# Designing a minibinder against a Bacillus Imm26 family immunity protein

Target sequence: DIKITTKKVKTLSKVEPGAIFELPLKEVGKLSYALIISGEGKNQYDDILIQYYDLFVDERIEKNELKQLMKKENGLFVANTGLTGFLNGSWKVITKINQDFIKEEDLQNLKFVEYRDGNYYVSKGKEGHNAPVMDLEVADPKTAKMIFNPICMLGEYTIISILSLYFKGMSMEDIIKYEI

Starting binder sequence: MLEEILLLLERVFKDRQRRGRPYFFSGSIDDGTIFIEMSLPARYGPPSADDVREARDAIEDFLRR

Predicted structure:
Amino acid sequence: DIKITTKKVKTLSKVEPGAIFELPLKEVGKLSYALIISGEGKNQYDDILIQYYDLFVDERIEKNELKQLMKKENGLFVANTGLTGFLNGSWKVITKINQDFIKEEDLQNLKFVEYRDGNYYVSKGKEGHNAPVMDLEVADPKTAKMIFNPICMLGEYTIISILSLYFKGMSMEDIIKYEI
Amino acid sequence: MLEEILLLLERVFKDRQRRGRPYFFSGSIDDGTIFIEMSLPARYGPPSADDVREARDAIEDFLRR
Repeated sequence: DIKITTKKVKTLSKVEPGAIFELPLKEVGKLSYALIISGEGKNQYDDILIQYYDLFVDERIEKNELKQLMKKENGLFVANTGLTGFLNGSWKVITKINQDFIKEEDLQNLKFVEYRDGNYYVSKGKEGHNAPVMDLEVADPKTAKMIFNPICMLGEYTIISILSLYFKGMSMEDIIKYEI
Repeated sequence: MLEEILLLLERVFKDRQRRGRPYFFSGSIDDGTIFIEMSLPARYGPPSADDVREARDAIEDFLRR
């Protein structure tokens, strides 16, 4: 039997720039971590940019170590991400760095990519994750295949799938082409 | 099985998310019953009956495989 309900999304003040959260990857038996770089869950339910990291560990990383990693490392990819993982408790905010480490210039230098019908399309800037399909032109594959930030809001289970596939050895280029 | 269903729903509704309706899905399985929450932020209004029906149909098709 299948029961489908609808609910309004609740505000989440802990979802804010600088927040670091832990997400379980049950299929591969790992924990991973991510940093919120833009958007505030108390004010919005979309346009929350999250930086995901090439971190796959068996046990929770200590808070101070985690803060240093998030300040130092460039991450694996950035995506506009829905709030479901926070709302259902699967994604746990562990600690926070000072959001001043997240520079507006860096957000405006982000590039996002979509692979569609045999072509790559690229957008730039913080709002590039939401670039309308009709505004995009075919990009040079040589440079576009090096961009791992998808033009799409992604759900919790898509994020989990991406990270799990990457851990299993699939390249981000192939994930962008075939799994998103 | 639950995670597969939730990933399926995200994929089925990806086009709507790409067009600016950011559906959220969560769920549980309890005593053989699949419970799915289907949500939109308040500014979009509630999910339509057609969308709920499409989600149900997708899950039913998945379970027949």

All structures and binding outcomes here are computed predictions, not measurements.

## The binder's first strand and first helix

Is predicted binding weaker or stronger with the binder mutation Phe24→Asn?

Neither. On the binder's first strand, Phe24 rests against target Val9, Tyr45, Gly82 and Met153. Asn keeps only the Gly82 contact but hydrogen-bonds to target Thr84 and the Leu83 backbone, which may offset the lost packing. The starting binder remains the reference, the best design so far, on which each step builds.

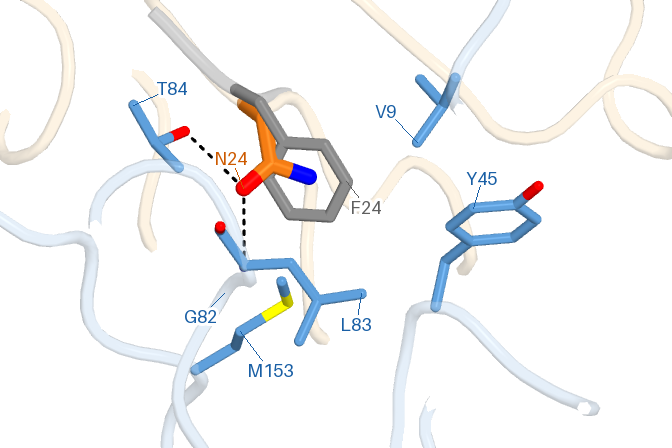
Phe24→Asn, with the old side chain gray, the new one orange, and target residues including Val9, Gly82 and Thr84 blue. Here and below, any dashes link polar atoms that lie close in one sampled model; the discussion ignores those that don't recur across predictions.

Is the Glu10→Asp variant predicted to be better, worse or tied?

Worse. Binder Glu10 hydrogen-bonds to the backbone of target Glu156, Tyr157 and Thr158, and to the Thr158 side chain, apparently capping the start of a helix. With Asp, no reliable binding arrangement emerges. It has the same charge but is one carbon shorter, so reach probably matters.

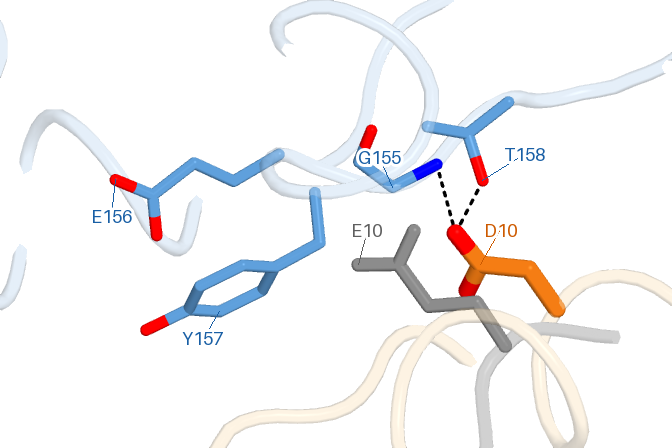
Glu10→Asp beside target Gly155, Glu156, Tyr157 and Thr158.

Can Leu6→Lys + Glu10→Pro + Phe25→Leu be expected to benefit binding?

No, the set is detrimental, and the binder's placement becomes uncertain. In the reference, binder Leu6 lies against target Tyr157, while binder Phe25 grazes target Thr84 and Tyr157. Proline cannot supply Glu10's hydrogen bonds and may distort the binder's helix, but this step isolates no single cause.

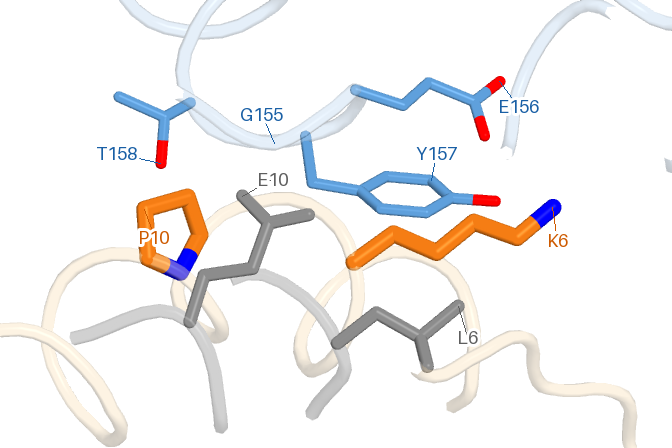
Glu10→Pro and Leu6→Lys, overlaid on the reference pose, near target Gly155 through Thr158.

## Across the binder's strands and helices

Is modelled binding worse or better with Phe35→Tyr?

Neither; it is about the same. Both rings lie against target Lys3, and the added hydroxyl seems to contribute little.

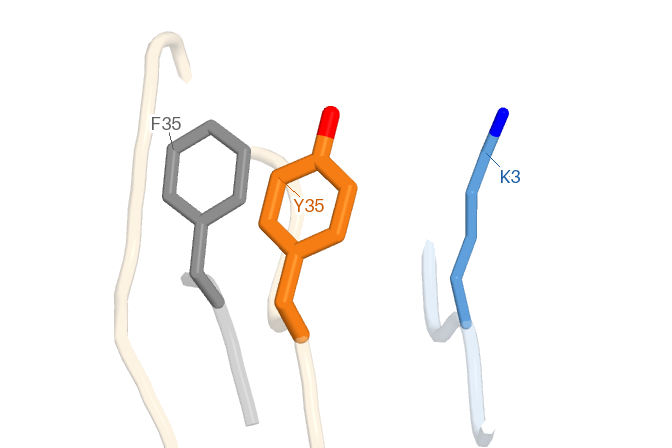
Phe35→Tyr beside target Lys3.

True or false: Arg18→Asp + Val52→Tyr + Glu60→Gln is predicted to outperform the reference?

False, it underperforms, with no dependable pose. Binder Arg18 had formed a salt bridge with target Glu114 and a hydrogen bond to the Ala131 backbone. Binder Val52 had met target Ile4, while binder Glu60 scarcely reached target Ile2. Charge repulsion from Asp or crowding by Tyr could be responsible, but their effects cannot be separated.

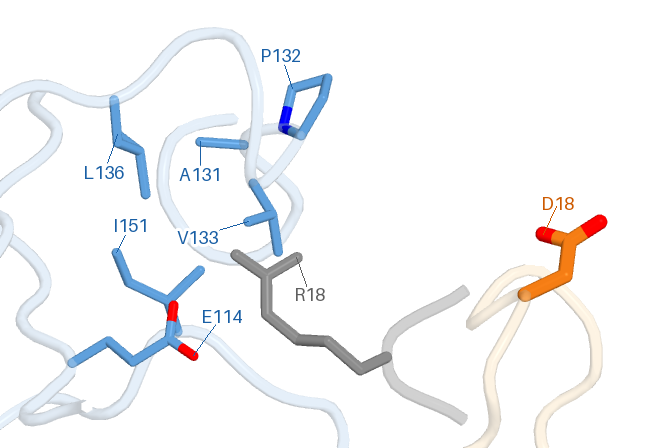
Arg18→Asp, overlaid on the reference pose, near target Glu114, Ala131 and Ile151.

Is predicted binding diminished in the Leu7→Tyr variant?

Yes, it is diminished. Binder Leu7 nestles against target Tyr157, Thr158 and Ser161, whereas the variant cannot be placed with confidence. The larger, rigid ring may not fit between the helices.

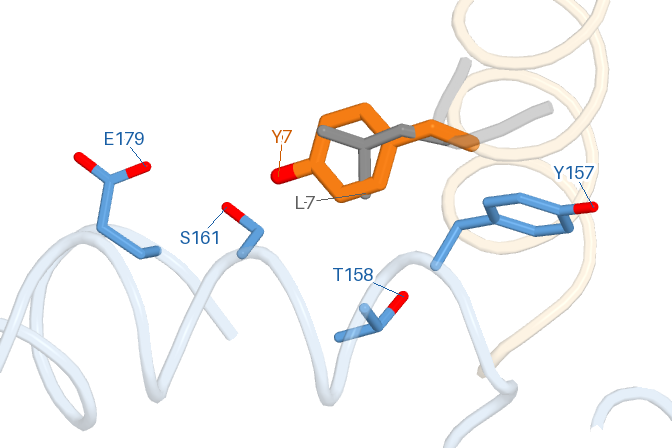
Leu7→Tyr near target Tyr157, Thr158, Ser161 and Glu179.

Weaker or stronger in the prediction: the binder with Phe24→Arg?

Weaker. The ring's contacts, including target Val9 and Met153, give way to an uncertain pose. Since Asn is tolerated here, the difficulty is probably arginine's length or charge rather than polarity itself.

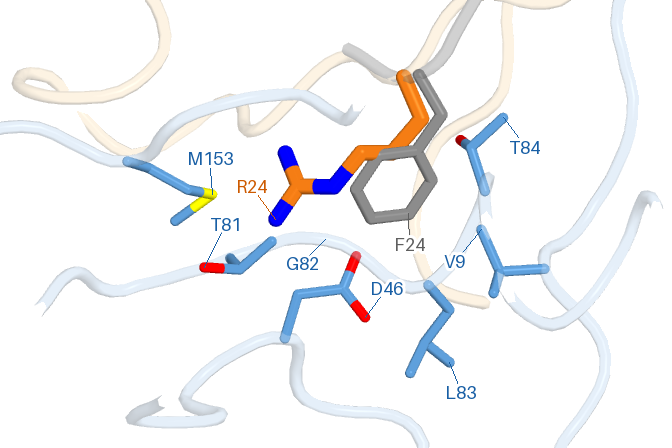
Phe24→Arg among target residues including Val9, Asp46, Thr84 and Met153.

Which describes computed binding with Leu63→Ile: better, worse or tied?

Tied. Either side chain only brushes target Ile2, suggesting a peripheral position. Binder Phe24 loses contact with target Tyr45 at no evident cost, and the starting design is still the reference.

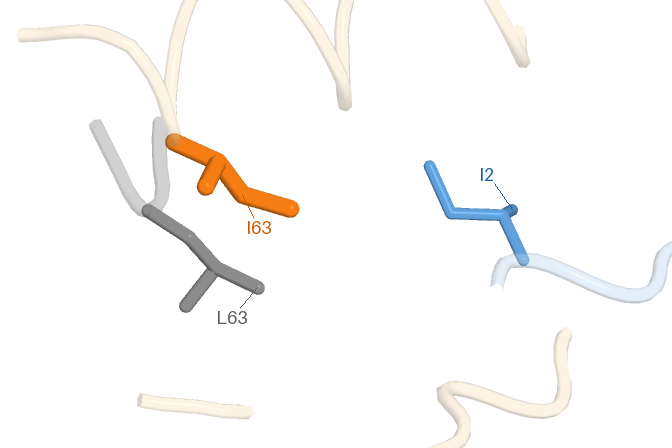
Leu63→Ile near target Ile2.

Can Lys14→Arg + Gln17→Met + Ser39→Ala be regarded as beneficial for predicted binding?

Yes, greatly so, and this variant becomes the reference. On the binder's first helix, Arg14 keeps lysine's contact with target Cys152 and trades those with Ile180 for hydrogen bonds to Thr158 and the Glu179 backbone. Binder Met17 retains target Met153 and adds Leu154, a plausible match for a flexible nonpolar side chain.

On the second strand, binder Ala39 rests against target Lys7, whose backbone serine had hydrogen-bonded, and binder Ile36 gains contact with target Ile4. No one mutation can be given the credit.

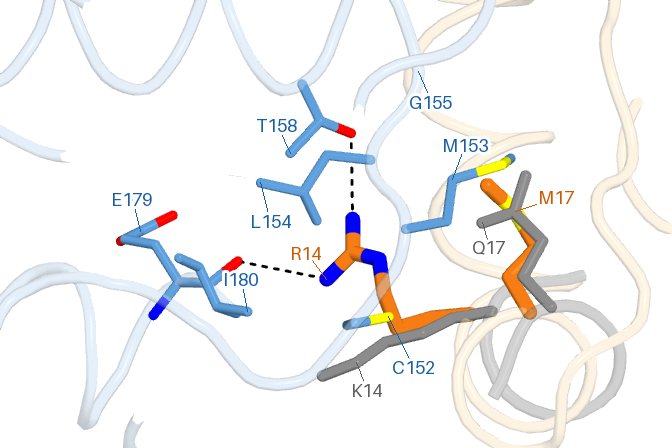
Lys14→Arg and Gln17→Met near target Cys152, Met153, Leu154, Thr158 and Glu179.

## Along the target's N-terminal strand

Is binding expected to be worse or better with Arg56→Leu?

Far worse. Arg56, on the binder's second helix, hydrogen-bonds to the backbone of target Ile2, whereas Leu merely leans against that residue. Elsewhere, binder Met17 and Ile36 lose their packing with target Leu154 and Ile4, and new contacts with target Ile180 and Lys8 do not compensate. The hydrogen bond may help hold the target's strand in place.

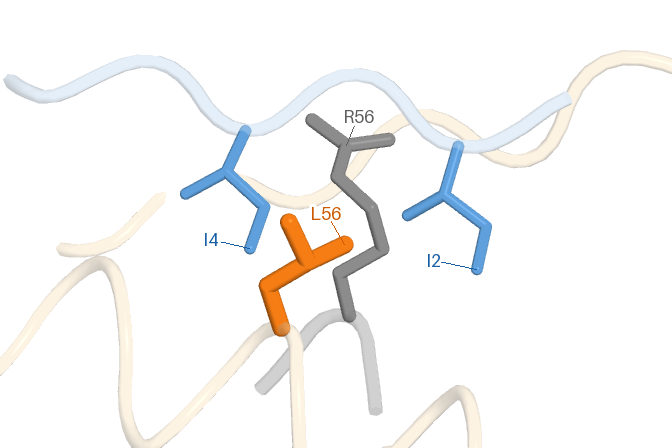
Arg56→Leu beside target Ile2 and Ile4.

True or false: the Ile36→Tyr variant would beat the reference in modelled binding?

False, it falls short. Binder Ile36 pairs backbone to backbone with target Lys3 and Thr5 and touches Ile4. Tyr contacts target Ile2 instead and keeps only the Lys3 pairing, while binder Met38 also loses target Ile4. The bulky ring appears to disturb the fit between the strands.

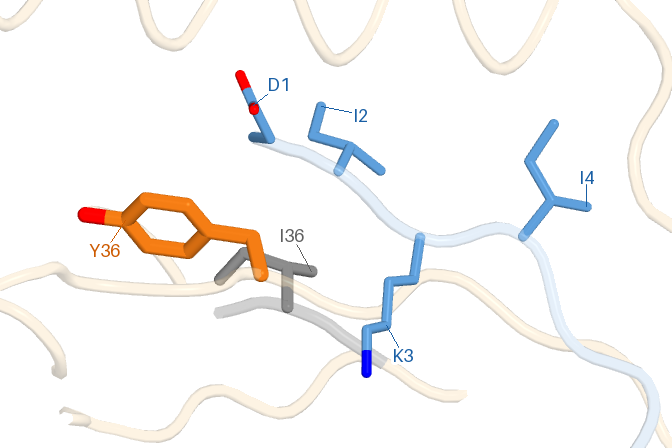
Ile36→Tyr beside target Asp1, Ile2, Lys3 and Ile4.

## Around target Thr84 and Tyr157

Is computed binding diminished with Phe25→Trp?

Yes, it drops. Binder Phe25 only skims target Thr84 and Tyr157, and Trp skims just Thr84, so local contacts explain little. The effect may be indirect, as binder Met17 and Met38 lose their contacts with target Leu154 and Ile4.

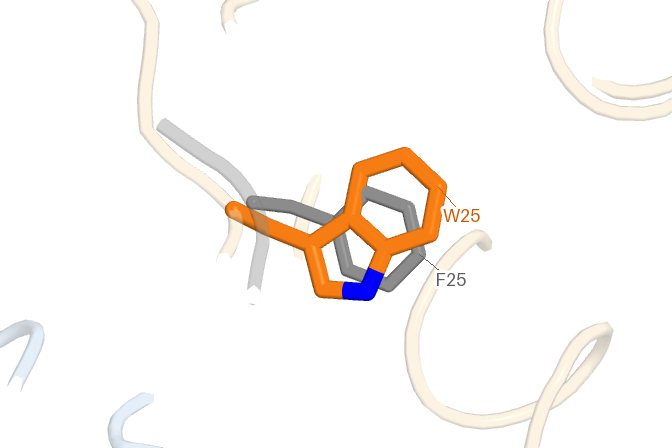
Phe25→Trp, with no target residue near enough to be drawn.

Is the binder with Glu10→Arg predicted to be weaker or stronger?

Much weaker. Glutamate's hydrogen bonds to target Glu156 through Thr158 are replaced by no trustworthy pose. The start of a helix presents backbone NH groups and a partial positive charge, which likely suit a carboxylate and oppose arginine. Taken with the Asp result, this suggests that both charge and length count.

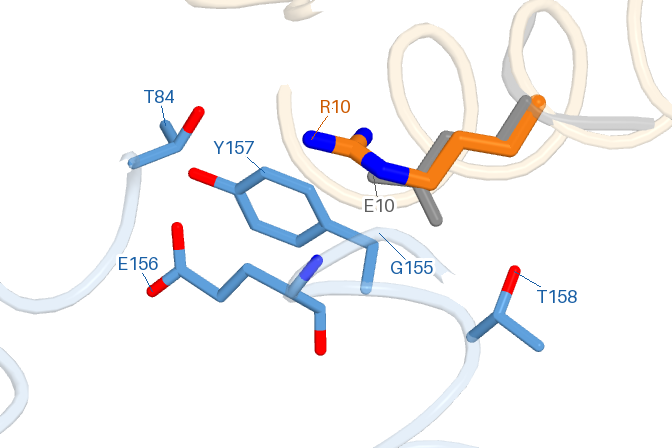
Glu10→Arg, overlaid on the reference pose, near target Thr84 and Gly155 through Thr158.

Better, worse or tied: how does Ser26→Asp fare in the prediction?

Better, and the mutation joins the reference. Binder Ser26 hardly reaches target Thr84, but Asp sits against Thr84 and Asn88 and hydrogen-bonds to Asn88 and Tyr157. These bonds apparently outweigh the nearby like charge of target Glu156.

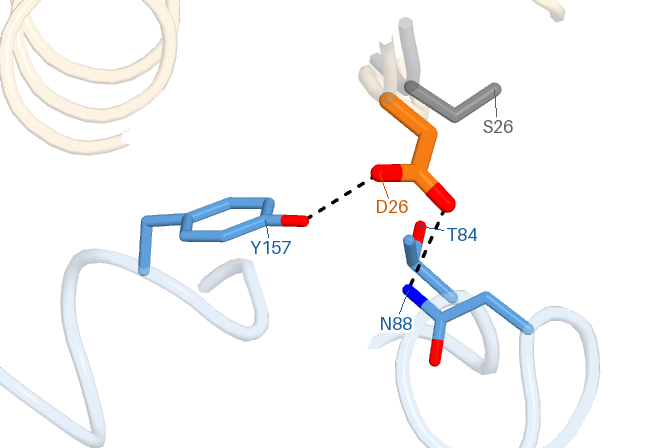
Ser26→Asp beside target Thr84, Asn88 and Tyr157.

Can Phe24→Asn, made in this reference, be expected to help binding?

Yes, it is beneficial and is carried forward. Asn keeps the ring's contact with target Val9, gives up its other packing, and hydrogen-bonds to the Thr84 side chain and the backbones of Leu83 and Thr84. Binder Phe25 and Leu40 also gain backbone hydrogen bonds to target Thr84 and Lys7, respectively.

The same mutation ties in the starting design, so its value depends on context. Binder Asp26 may help position the strand, although the other retained mutations could also contribute.

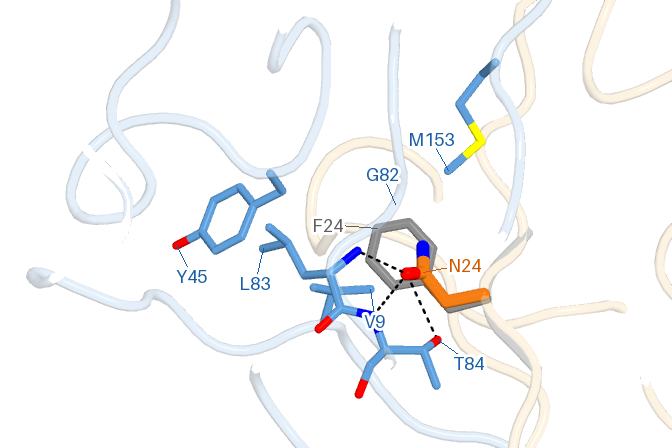
Phe24→Asn near target residues including Val9, Leu83 and Thr84.

## The binder's second strand

Is predicted binding worse or better with Ile34→Val?

Neither; it is essentially unchanged, and the reference stays. Both residues pair with the backbone of target Asp1 and Lys3. These bonds use main-chain atoms, which probably explains why a similar strand-favoring residue serves equally well.

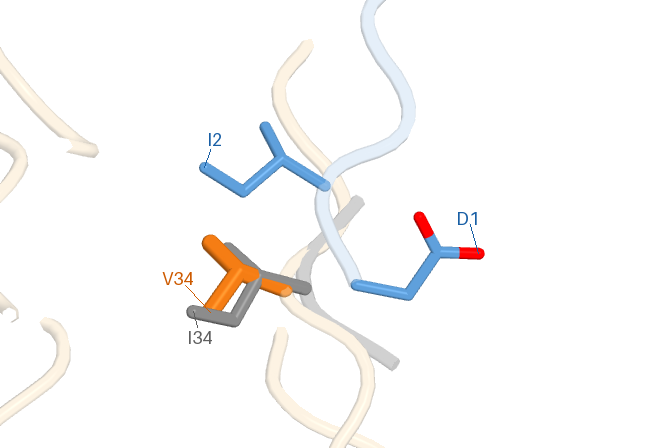
Ile34→Val beside target Asp1 and Ile2.

## The whole interface

The best design carries Lys14→Arg + Gln17→Met + Phe24→Asn + Ser26→Asp + Ser39→Ala. It is predicted to bind far better than the start, with a confidently modelled interface.

Final sequence: MLEEILLLLERVFRDRMRRGRPYNFDGSIDDGTIFIEMALPARYGPPSADDVREARDAIEDFLRR

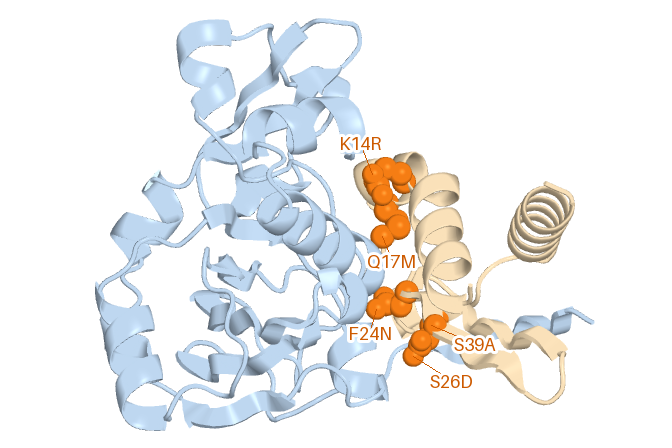
The final complex, with the target pale blue, the binder pale orange, and side chains that differ from the start as orange spheres.

The predictions favor a binder that lays a helix against target Cys152 through Ser161 and pairs a strand with the target's N-terminus. On that helix, they favor glutamate's charge and reach at position 10 and leucine over tyrosine at 7. The best design also has Arg14 donating hydrogen bonds, nonpolar Met17, and Arg18 facing target Glu114, though none was tested alone.

On the binder's first strand, the preference is for short hydrogen-bonding side chains near target Thr84 and Asn88: Asp26 and, with the other retained mutations present, Asn24. Along the target's N-terminal strand, it is for intact backbone pairing, supported by the binder's branched, nonpolar Ile36 and hydrogen-bond donor Arg56. Binder positions 34, 35 and 63 tolerate the conservative mutations tried.

The predictions disfavor shortening Glu10 or reversing its charge, arginine at 24, leucine at 56, and bulkier aromatic side chains at binder positions 7, 25 and 36.